# Reading a nanobody interface with a thioredoxin family protein

The target is a thioredoxin family protein from the Terrabacteria group. The site addressed here consists mostly of loops, with a few strand residues and an arginine from a helix.

Target sequence: MRTPDIELLWWAGCPSTDRAQAELEQALGDVGLSNARVRRTEIDTDDEASSRGFLGSPTILVDGVDVASPSPEGDVGLSCRVYRRRDGRISPTPDPDDMREALQRAARAREEDGR

Starting nanobody sequence: EVQLVESGGGLVQPGGSLRLSCAASGFTIRPYDIIGWVRRAPGKGEELVAYIYQGRNLTDYADSVKGRFTISADISKNTAYLQMNSLRVEDTAVYYCAKIEFTEYGDLQHWGQGTLVTVSS

The two are predicted to dock like this:
Amino acid sequence: MRTPDIELLWWAGCPSTDRAQAELEQALGDVGLSNARVRRTEIDTDDEASSRGFLGSPTILVDGVDVASPSPEGDVGLSCRVYRRRDGRISPTPDPDDMREALQRAARAREEDGR
Amino acid sequence: EVQLVESGGGLVQPGGSLRLSCAASGFTIRPYDIIGWVRRAPGKGEELVAYIYQGRNLTDYADSVKGRFTISADISKNTAYLQMNSLRVEDTAVYYCAKIEFTEYGDLQHWGQGTLVTVSS
């Protein structure tokens, strides 16, 4: 069974990329995917932001799907992203439970396809 | 010195409306600042009811207030607003304006002194 495709989109103007990476790696460990690799992709132009639908830094995609799905409303662009966590507070990074559930959903989908 | 001053609270009947204001001084609200409204009811914790991040054209609301509250900012007046419609008794709280910053070292919140909203028949 192959691991999910995990991509961390980031813009250098925002300070939270390493925090997002560390929290994502913890979520990977929590769901038994510690061997999965995270691809970091810098978005540094308006054209790249438009072509990727970049809602701000950092963005985490699992098999191309944003872990904070449905996506928050807001303009595509080079900006710092704001997440509302399940406890009601805002954060520069997604809720860990949203990350874990997205990873688990992707793993289950791959098992079903492998049949 | 950085200050946020809330105003517009008061006593209102259920179903009524109030508009809260948050006047900033000591700094200029920029499009990429995050300004929020947090409320505390007696015996309850803090609830972030709304925030605005104009640099991303982003407003967001707690589920408890969606469809009833609207946050906005007027940068030319250095002021943020919370329009509260269809008020309910459970909206009774002290409402605080907050400036929220994300840094590489942590998250910072600067709070005003609060304005009391009482919803009662």
């Amino acid at each position: 069974m192959r691991t999910p495709d995990i991509e961390l989109l980031w813009w250098a103007g925002c300070p939270s990329t390493d925090r997002a990476q560390a929290e994502l790696e913890q979520a990977l460990g929590d769901v038994g995917l510690s061997n999965a690799r995270v691809r970091r992709t810098e978005i540094d132009t308006d054209d790249e932001a438009s072509s990727r639908g970049f809602l701000g830094s950092p963005t985490i995609l699992v098999d191309g799907v944003d872990v904070a799905s449905p996506s928050p409303e807001g303009d595509v662009g080079l900006s710092c992203r704001v997440y509302r966590r399940r406890d009601g507070r805002i954060s520069p990074t997604p809720d860990p439970d949203d990350m874990r559930e997205a990873l688990q959903r992707a793993a289950r989908a791959r098992e079903e396809d492998g049949r | 010195e950085v200050q946020l001053v809330e105003s517009g609270g008061g006593l209102v009947q259920p179903g009524g409306s109030l508009r809260l204001s948050c006047a900033a001084s000591g700094f200029t609200i920029r499009p990429y600042d995050i300004i929020g409204w947090v409320r505390r009811a007696p015996g309850k914790g803090e609830e972030l009811v709304a925030y605005i991040y104009q640099g991303r054209n982003l407003t967001d609301y707690a589920d408890s207030v969606k469809g009833r509250f609207t946050i906005s900012a007027d940068i030319s007046k250095n002021t943020a607003y919370l329009q509260m419609n269809s008020l309910r008794v459970e909206d009774t709280a002290v409402y605080y304006c907050a400036k929220i910053e994300f840094t590489e070292y942590g998250d910072l919140q600067h709070w005003g002194q609060g304005t009391l909203v009482t919803v009662s028949s």

Numbering runs sequentially along each chain and follows no antibody scheme. Every structure and binding effect here comes from computation rather than measurement. Each mutant is compared with the parent sequence, meaning the best design up to that point.

## Tyr51→Arg

Suppose Tyr51→Arg were present. Would the nanobody become a poorer binder? Yes, a far poorer one is predicted.

Tyr51, in CDR2, rests against the target's Val82 and Ile90. With arginine, no reliable binding arrangement emerges, plausibly because a charge is costly to bury against these hydrophobic side chains.

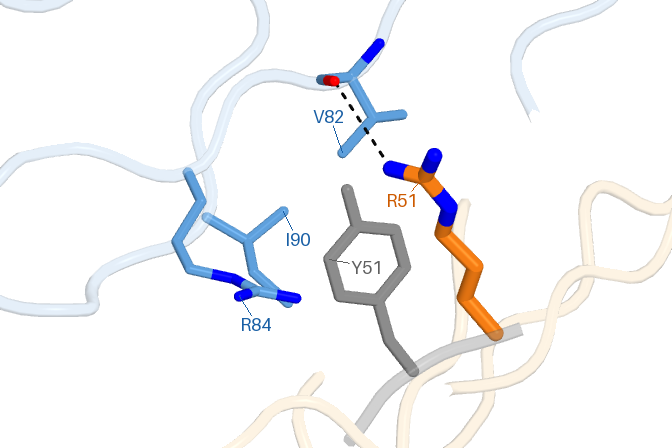
Tyr51→Arg, with the old side chain in gray, the new one in orange and target residues Val82, Arg84 and Ile90 in blue. Here and below, any dashes link polar atoms that lie close in one sampled model; the text counts only contacts that most of the models share.

## Tyr51→Trp

If Tyr51→Trp were adopted, would it be worth keeping? No, predicted binding declines.

Tryptophan is also aromatic, but its larger ring system may not fit where tyrosine meets the target's Val82 and Ile90. The modelled complex is too uncertain to confirm this.

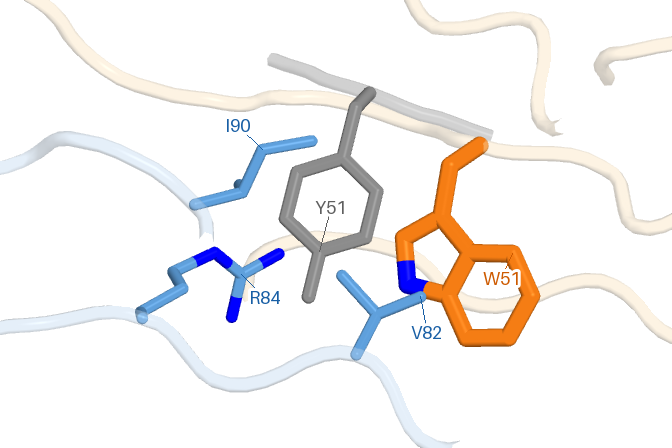
Tyr51→Trp beside target residues Val82, Arg84 and Ile90.

## Asp107→Glu and Gln109→Tyr

Relative to the parent sequence, would Asp107→Glu with Gln109→Tyr be expected to raise or lower binding? Raise it, most likely, and by a lot.

In CDR3, Asp107 forms a salt bridge with the target's Arg19. Glutamate, one methylene longer, keeps that bridge, hydrogen-bonds to the target's Ser91 and lies against both Ser91 and Pro92. Binder position 109 merely goes from grazing the target's Arg89 to grazing Ile90, while the binder's Phe102 gains contact with target Val82. Glutamate's reach is a tempting explanation, but the substitutions arrive together. Both are carried forward.

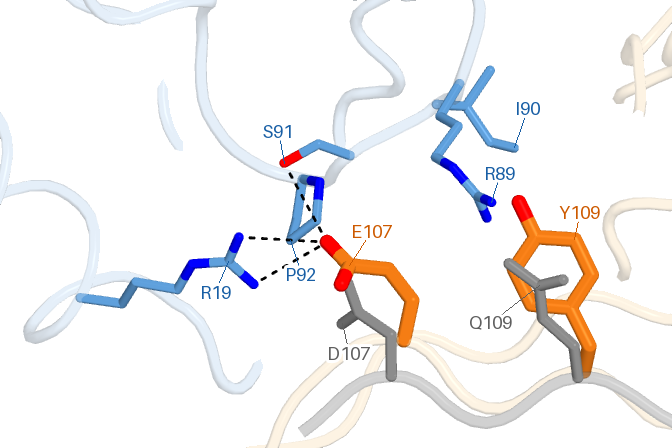
Asp107→Glu and Gln109→Tyr with target residues Arg19, Arg89, Ile90, Ser91 and Pro92.

## Glu107→Pro

Is Glu107→Pro expected to enhance or reduce affinity? It is expected to do neither.

Proline gives up the target's Arg19 and Ser91 but stays against Pro92, and the binder's Tyr105 gains a backbone hydrogen bond to target Arg19. The salt bridge therefore seems replaceable, perhaps because the new bond compensates. The parent sequence keeps glutamate.

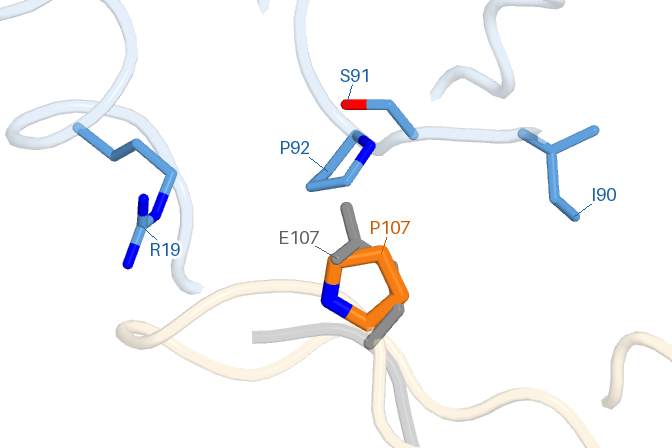
Glu107→Pro with target residues Arg19, Ile90, Ser91 and Pro92.

## Gly55→Ile

What would you expect if Gly55→Ile were applied to the binder? Expect stronger binding, probably.

This CDR2 glycine has no lasting contact with the target, whereas isoleucine settles against the target's Ser79. The gain likely comes from covering surface that glycine cannot reach. Ile55 joins the parent sequence.

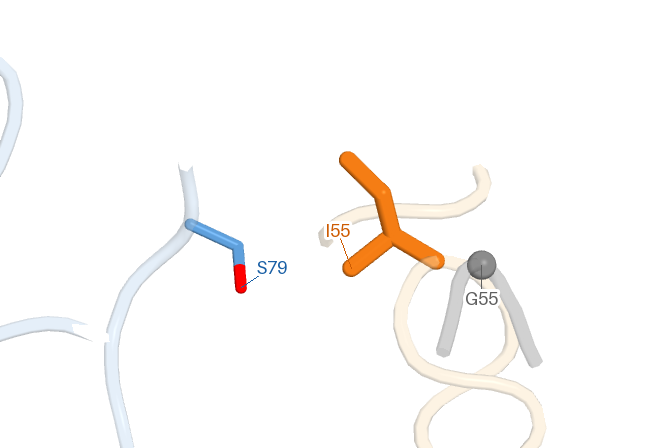
Gly55→Ile beside target residue Ser79.

## Arg56→Glu

Suppose the binder carried Arg56→Glu. Would it bind more poorly? Yes, according to the prediction.

Arg56, in CDR2, leans on the target's Leu55 and Ser79 and hydrogen-bonds to the backbone of Asp75. Glutamate keeps the Asp75 bonding and Ser79 packing and adds a hydrogen bond to Ser79, but loses Leu55. The binder's Tyr51 also picks up target Arg84. The lost packing, or a negative charge near the target's Asp75, may outweigh these gains.

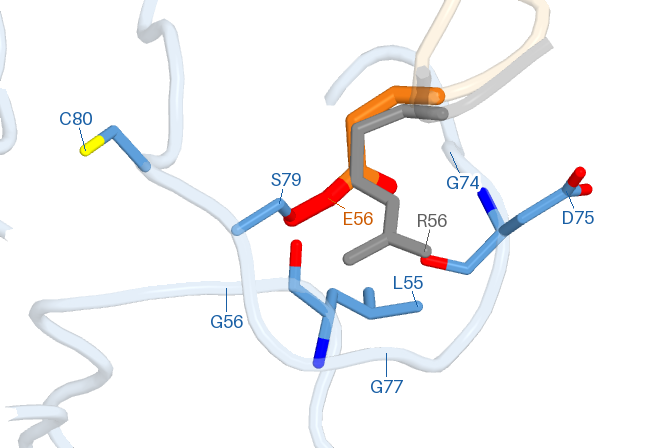
Arg56→Glu among target residues including Leu55, Asp75 and Ser79.

## Phe102→Arg

Would Phe102→Arg be worth adopting for binding purposes? No, computed binding falls sharply.

Phe102, in CDR3, nestles among the target's Val82, Ile90, Ser91 and Pro92. The arginine mutant cannot be placed on the target with confidence, which suggests that this largely nonpolar patch suits a ring better than a flexible, charged chain.

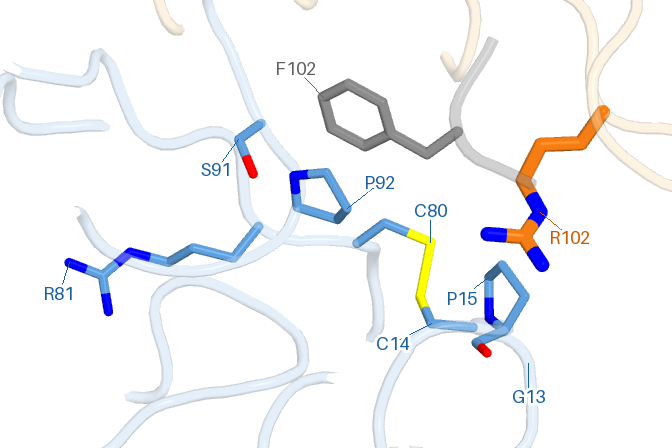
Phe102→Arg laid onto the earlier design's pose, with target residues including Pro15, Cys80, Arg81, Ser91 and Pro92.

## Arg56→Trp

Compared with the parent sequence, should Arg56→Trp raise or lower binding? It is predicted to lower it greatly.

Tryptophan lies against the target's Asp75 and Ser79, but arginine's hydrogen bonding to the Asp75 backbone disappears, along with its contact with target Leu55. A rigid, bulky ring probably keeps the binder and target loops from pairing closely.

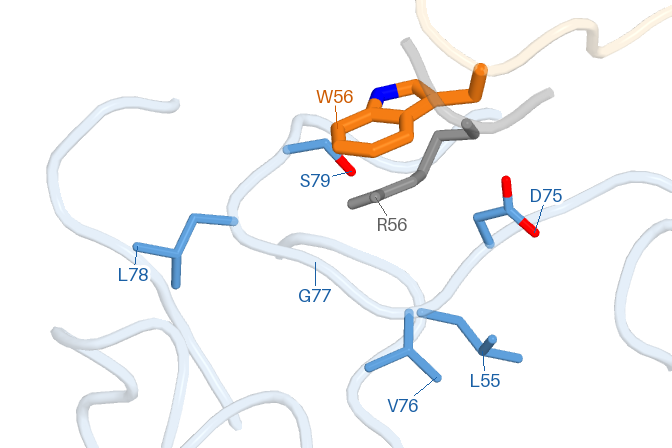
Arg56→Trp among target residues including Leu55, Asp75 and Ser79.

## Ile55→Ala and Glu107→Asp

Is Ile55→Ala with Glu107→Asp likely to be affinity-enhancing or affinity-reducing? The pair is expected to be reducing.

Both side chains shrink. Alanine loses isoleucine's hold on the target's Ser79, and aspartate keeps the bridge to target Arg19 but no longer reaches Ser91 or Pro92. Either loss, or both, could be responsible.

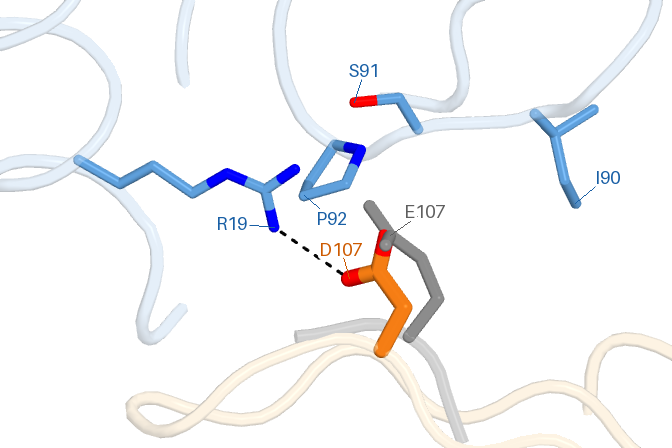
Glu107→Asp with target residues Arg19, Ile90, Ser91 and Pro92.

## Arg56→Gln and Phe102→Trp

What would you expect from Arg56→Gln together with Phe102→Trp? Expect binding to strengthen, probably.

Glutamine preserves arginine's backbone pairing with the target's Asp75. In place of packing against the target's Leu55 and Ser79, it hydrogen-bonds to Ser79 and the backbones of Leu55 and Cys80, and it touches Gly74. A neutral amide, able to donate and accept hydrogen bonds, seems well suited to these loops.

Tryptophan retains phenylalanine's partners, extends to the target's Pro15 and hydrogen-bonds to the backbone of Arg81. Elsewhere, the binder's Leu58 meets target Gly74, while its Glu107 loses packing against target Ser91. Neither substitution can be credited alone, and both enter the parent sequence.

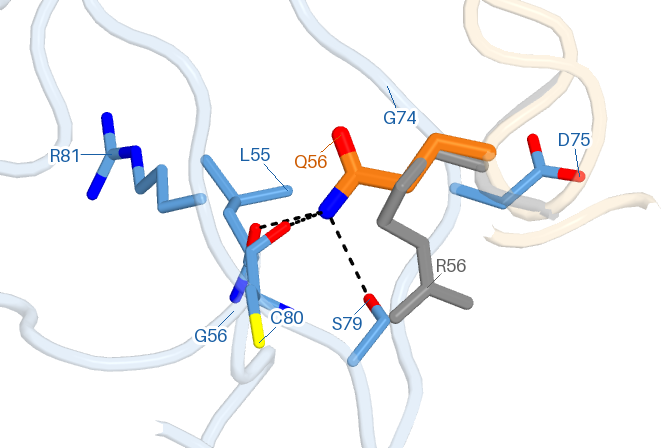
Arg56→Gln among target residues including Leu55, Gly74, Asp75, Ser79 and Cys80.

## Tyr53→Leu and Thr103→Trp

Suppose Tyr53→Leu and Thr103→Trp were both present. Would this be a poorer binder? Yes, much poorer in the prediction.

Tyr53, in CDR2, covers the target's Cys80 and Val82 and hydrogen-bonds to the Cys80 backbone. Leucine, lacking both ring and hydroxyl, hardly reaches them, and the binder's Asp60 loses contact with target Pro72. CDR3 position 103 only skims the target's Pro15 and Ser16 with either side chain. Losing tyrosine is thus the likelier cause, though it is not isolated.

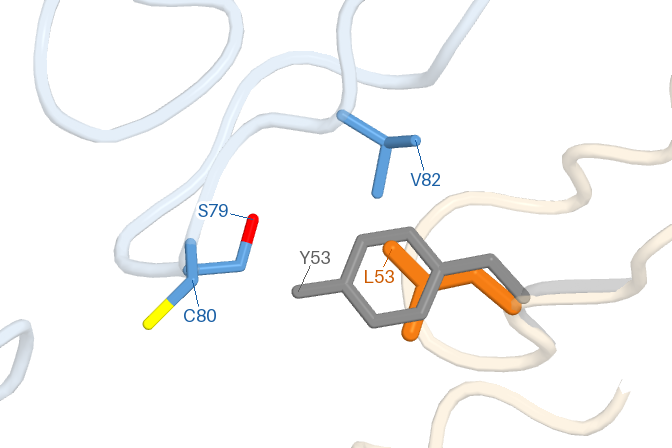
Tyr53→Leu beside target residues Ser79, Cys80 and Val82.

## Tyr51→Gly and Gly106→Pro

If Tyr51→Gly and Gly106→Pro were adopted, would they merit keeping? No, predicted binding drops steeply.

No dependable complex emerges, so contacts cannot settle the cause. Glycine removes the ring that meets the target's Val82 and Ile90. Proline may also distort CDR3 where Gly106 brushes the target's Arg19.

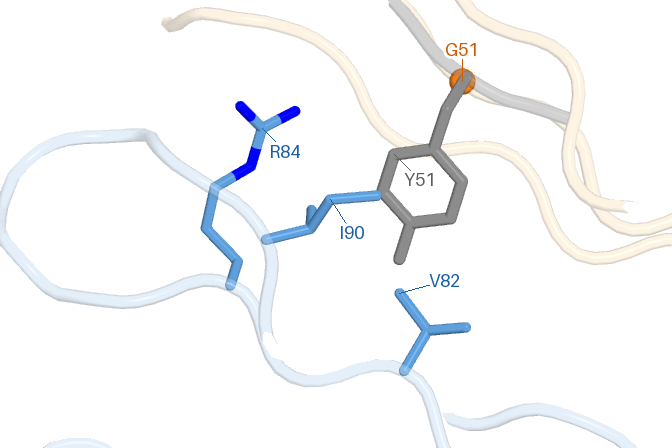
Tyr51→Gly laid onto the earlier design's pose, with target residues Val82, Arg84 and Ile90.

## Tyr51→Lys

Relative to the parent sequence, would Tyr51→Lys be expected to raise or lower binding? Lower it, most likely, and severely.

Lysine touches the target's Ile90 and hydrogen-bonds to its backbone, but loses tyrosine's contact with Val82, and the nanobody shifts. Binder residues Ile34, Leu48 and Gln56 let go of the target's Val82, Ile90 and Leu55, respectively. Binder residues Leu48 and Thr59 gain backbone hydrogen bonds, and Leu58 reaches target Val82, yet these apparently cannot replace the original fit.

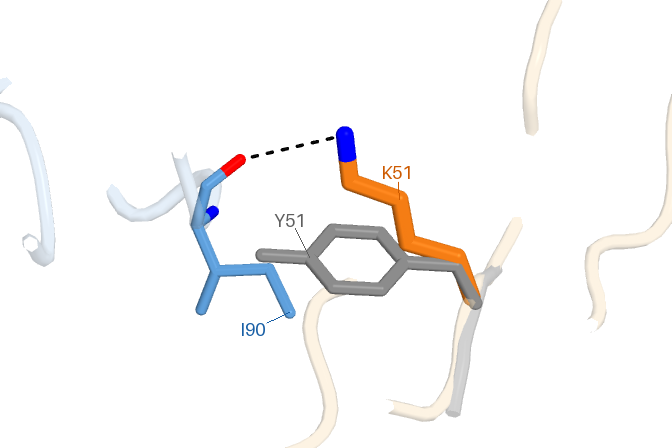
Tyr51→Lys beside target residue Ile90, with the old binder laid onto the new pose.

## Glu104→Phe

Should Glu104→Phe enhance affinity or reduce it? Neither effect is expected.

Glutamate and phenylalanine alike only graze the target's Pro15. This CDR3 position probably lies too far out for even so large a chemical change to matter. Glu104 stays.

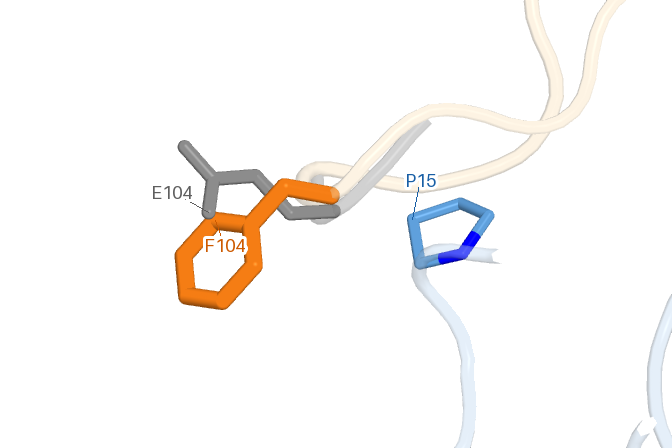
Glu104→Phe beside target residue Pro15.

## Tyr53→Gln and Tyr109→Ser

What would you expect if Tyr53→Gln and Tyr109→Ser were applied together? Expect far weaker binding, most likely.

Glutamine scarcely meets the target's Cys80 and Val82 and lacks tyrosine's bond to the Cys80 backbone. The binder's Gln56 also loses its bond there, although it gains contacts with target Asp75 and Ser79, and binder Leu58 reaches target Val82. Ser109 forfeits only a faint touch on the target's Ile90. Position 53 again looks the likelier cause, without being tested alone.

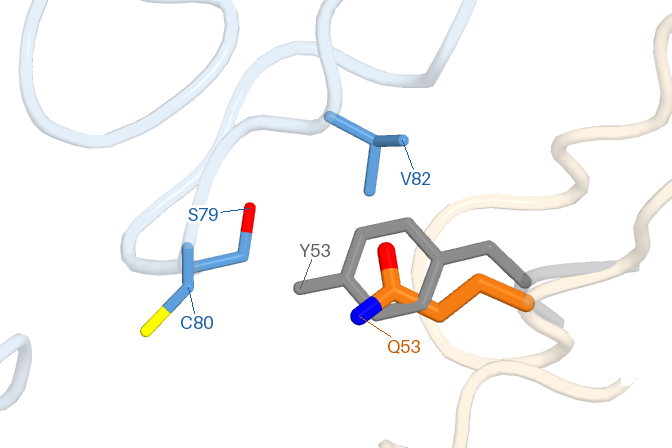
Tyr53→Gln beside target residues Ser79, Cys80 and Val82.

## Glu107→Asp and Tyr109→Phe

Suppose the mutant had Glu107→Asp and Tyr109→Phe. Would it be a poorer binder? Yes, it is computed to be poorer.

Aspartate maintains the salt bridge with the target's Arg19 but falls short of Pro92, and phenylalanine loses tyrosine's marginal contact with target Ile90. The result fits a role for packing against Pro92, though position 109 may contribute.

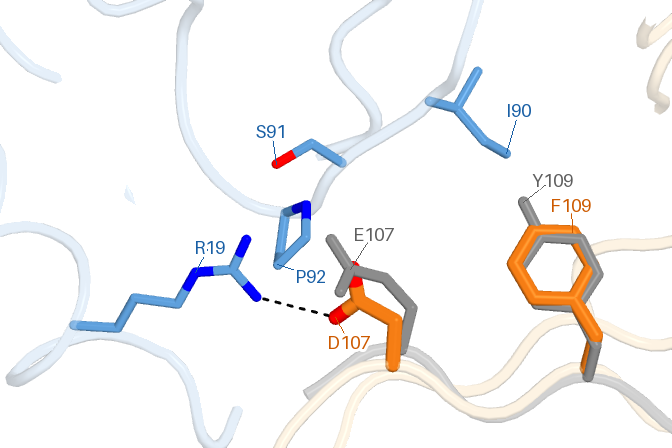
Glu107→Asp and Tyr109→Phe with target residues Arg19, Ile90, Ser91 and Pro92.

## What this target wants from a binder

The best design carries Gly55→Ile, Arg56→Gln, Phe102→Trp, Asp107→Glu and Gln109→Tyr. It is predicted to bind far better than the starting nanobody, with a confidently modelled interface.

Final sequence: EVQLVESGGGLVQPGGSLRLSCAASGFTIRPYDIIGWVRRAPGKGEELVAYIYQIQNLTDYADSVKGRFTISADISKNTAYLQMNSLRVEDTAVYYCAKIEWTEYGELYHWGQGTLVTVSS

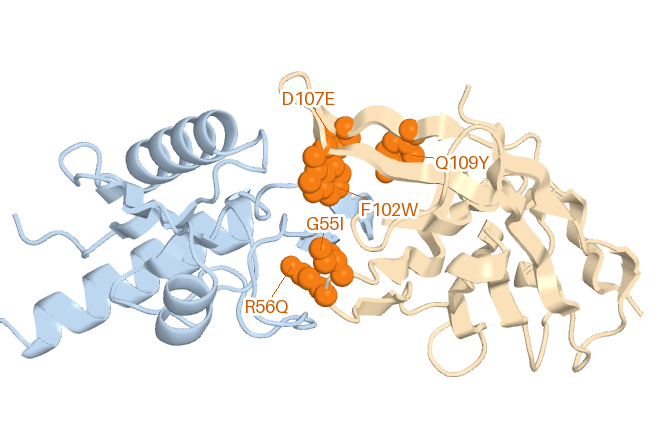
The final complex, with the target in pale blue, the binder in pale orange and side chains that differ from the start as orange spheres.

The predictions favor an aromatic core over the target's Val82 and its surroundings, including Cys80 and Ile90: tyrosines at binder positions 51 and 53, and tryptophan or phenylalanine at 102. The binder's Ile34, Leu48 and Ile100 add hydrophobic support, and its Asp60 pairs with target Arg84.

Around that core, they favor isoleucine at binder position 55 and, alongside Trp102, glutamine at 56 to hydrogen-bond with the target's loops. Position 107 appears to need a side chain that reaches target Pro92, as glutamate and proline do, while 104 accepts either glutamate or phenylalanine.

They argue against positive charge at 51 or 102, tryptophan at 51 or 56, and glutamate at 56. Less directly, the paired substitutions warn against removing the ring at 51 or 53, and against shortening 55 to alanine or 107 to aspartate.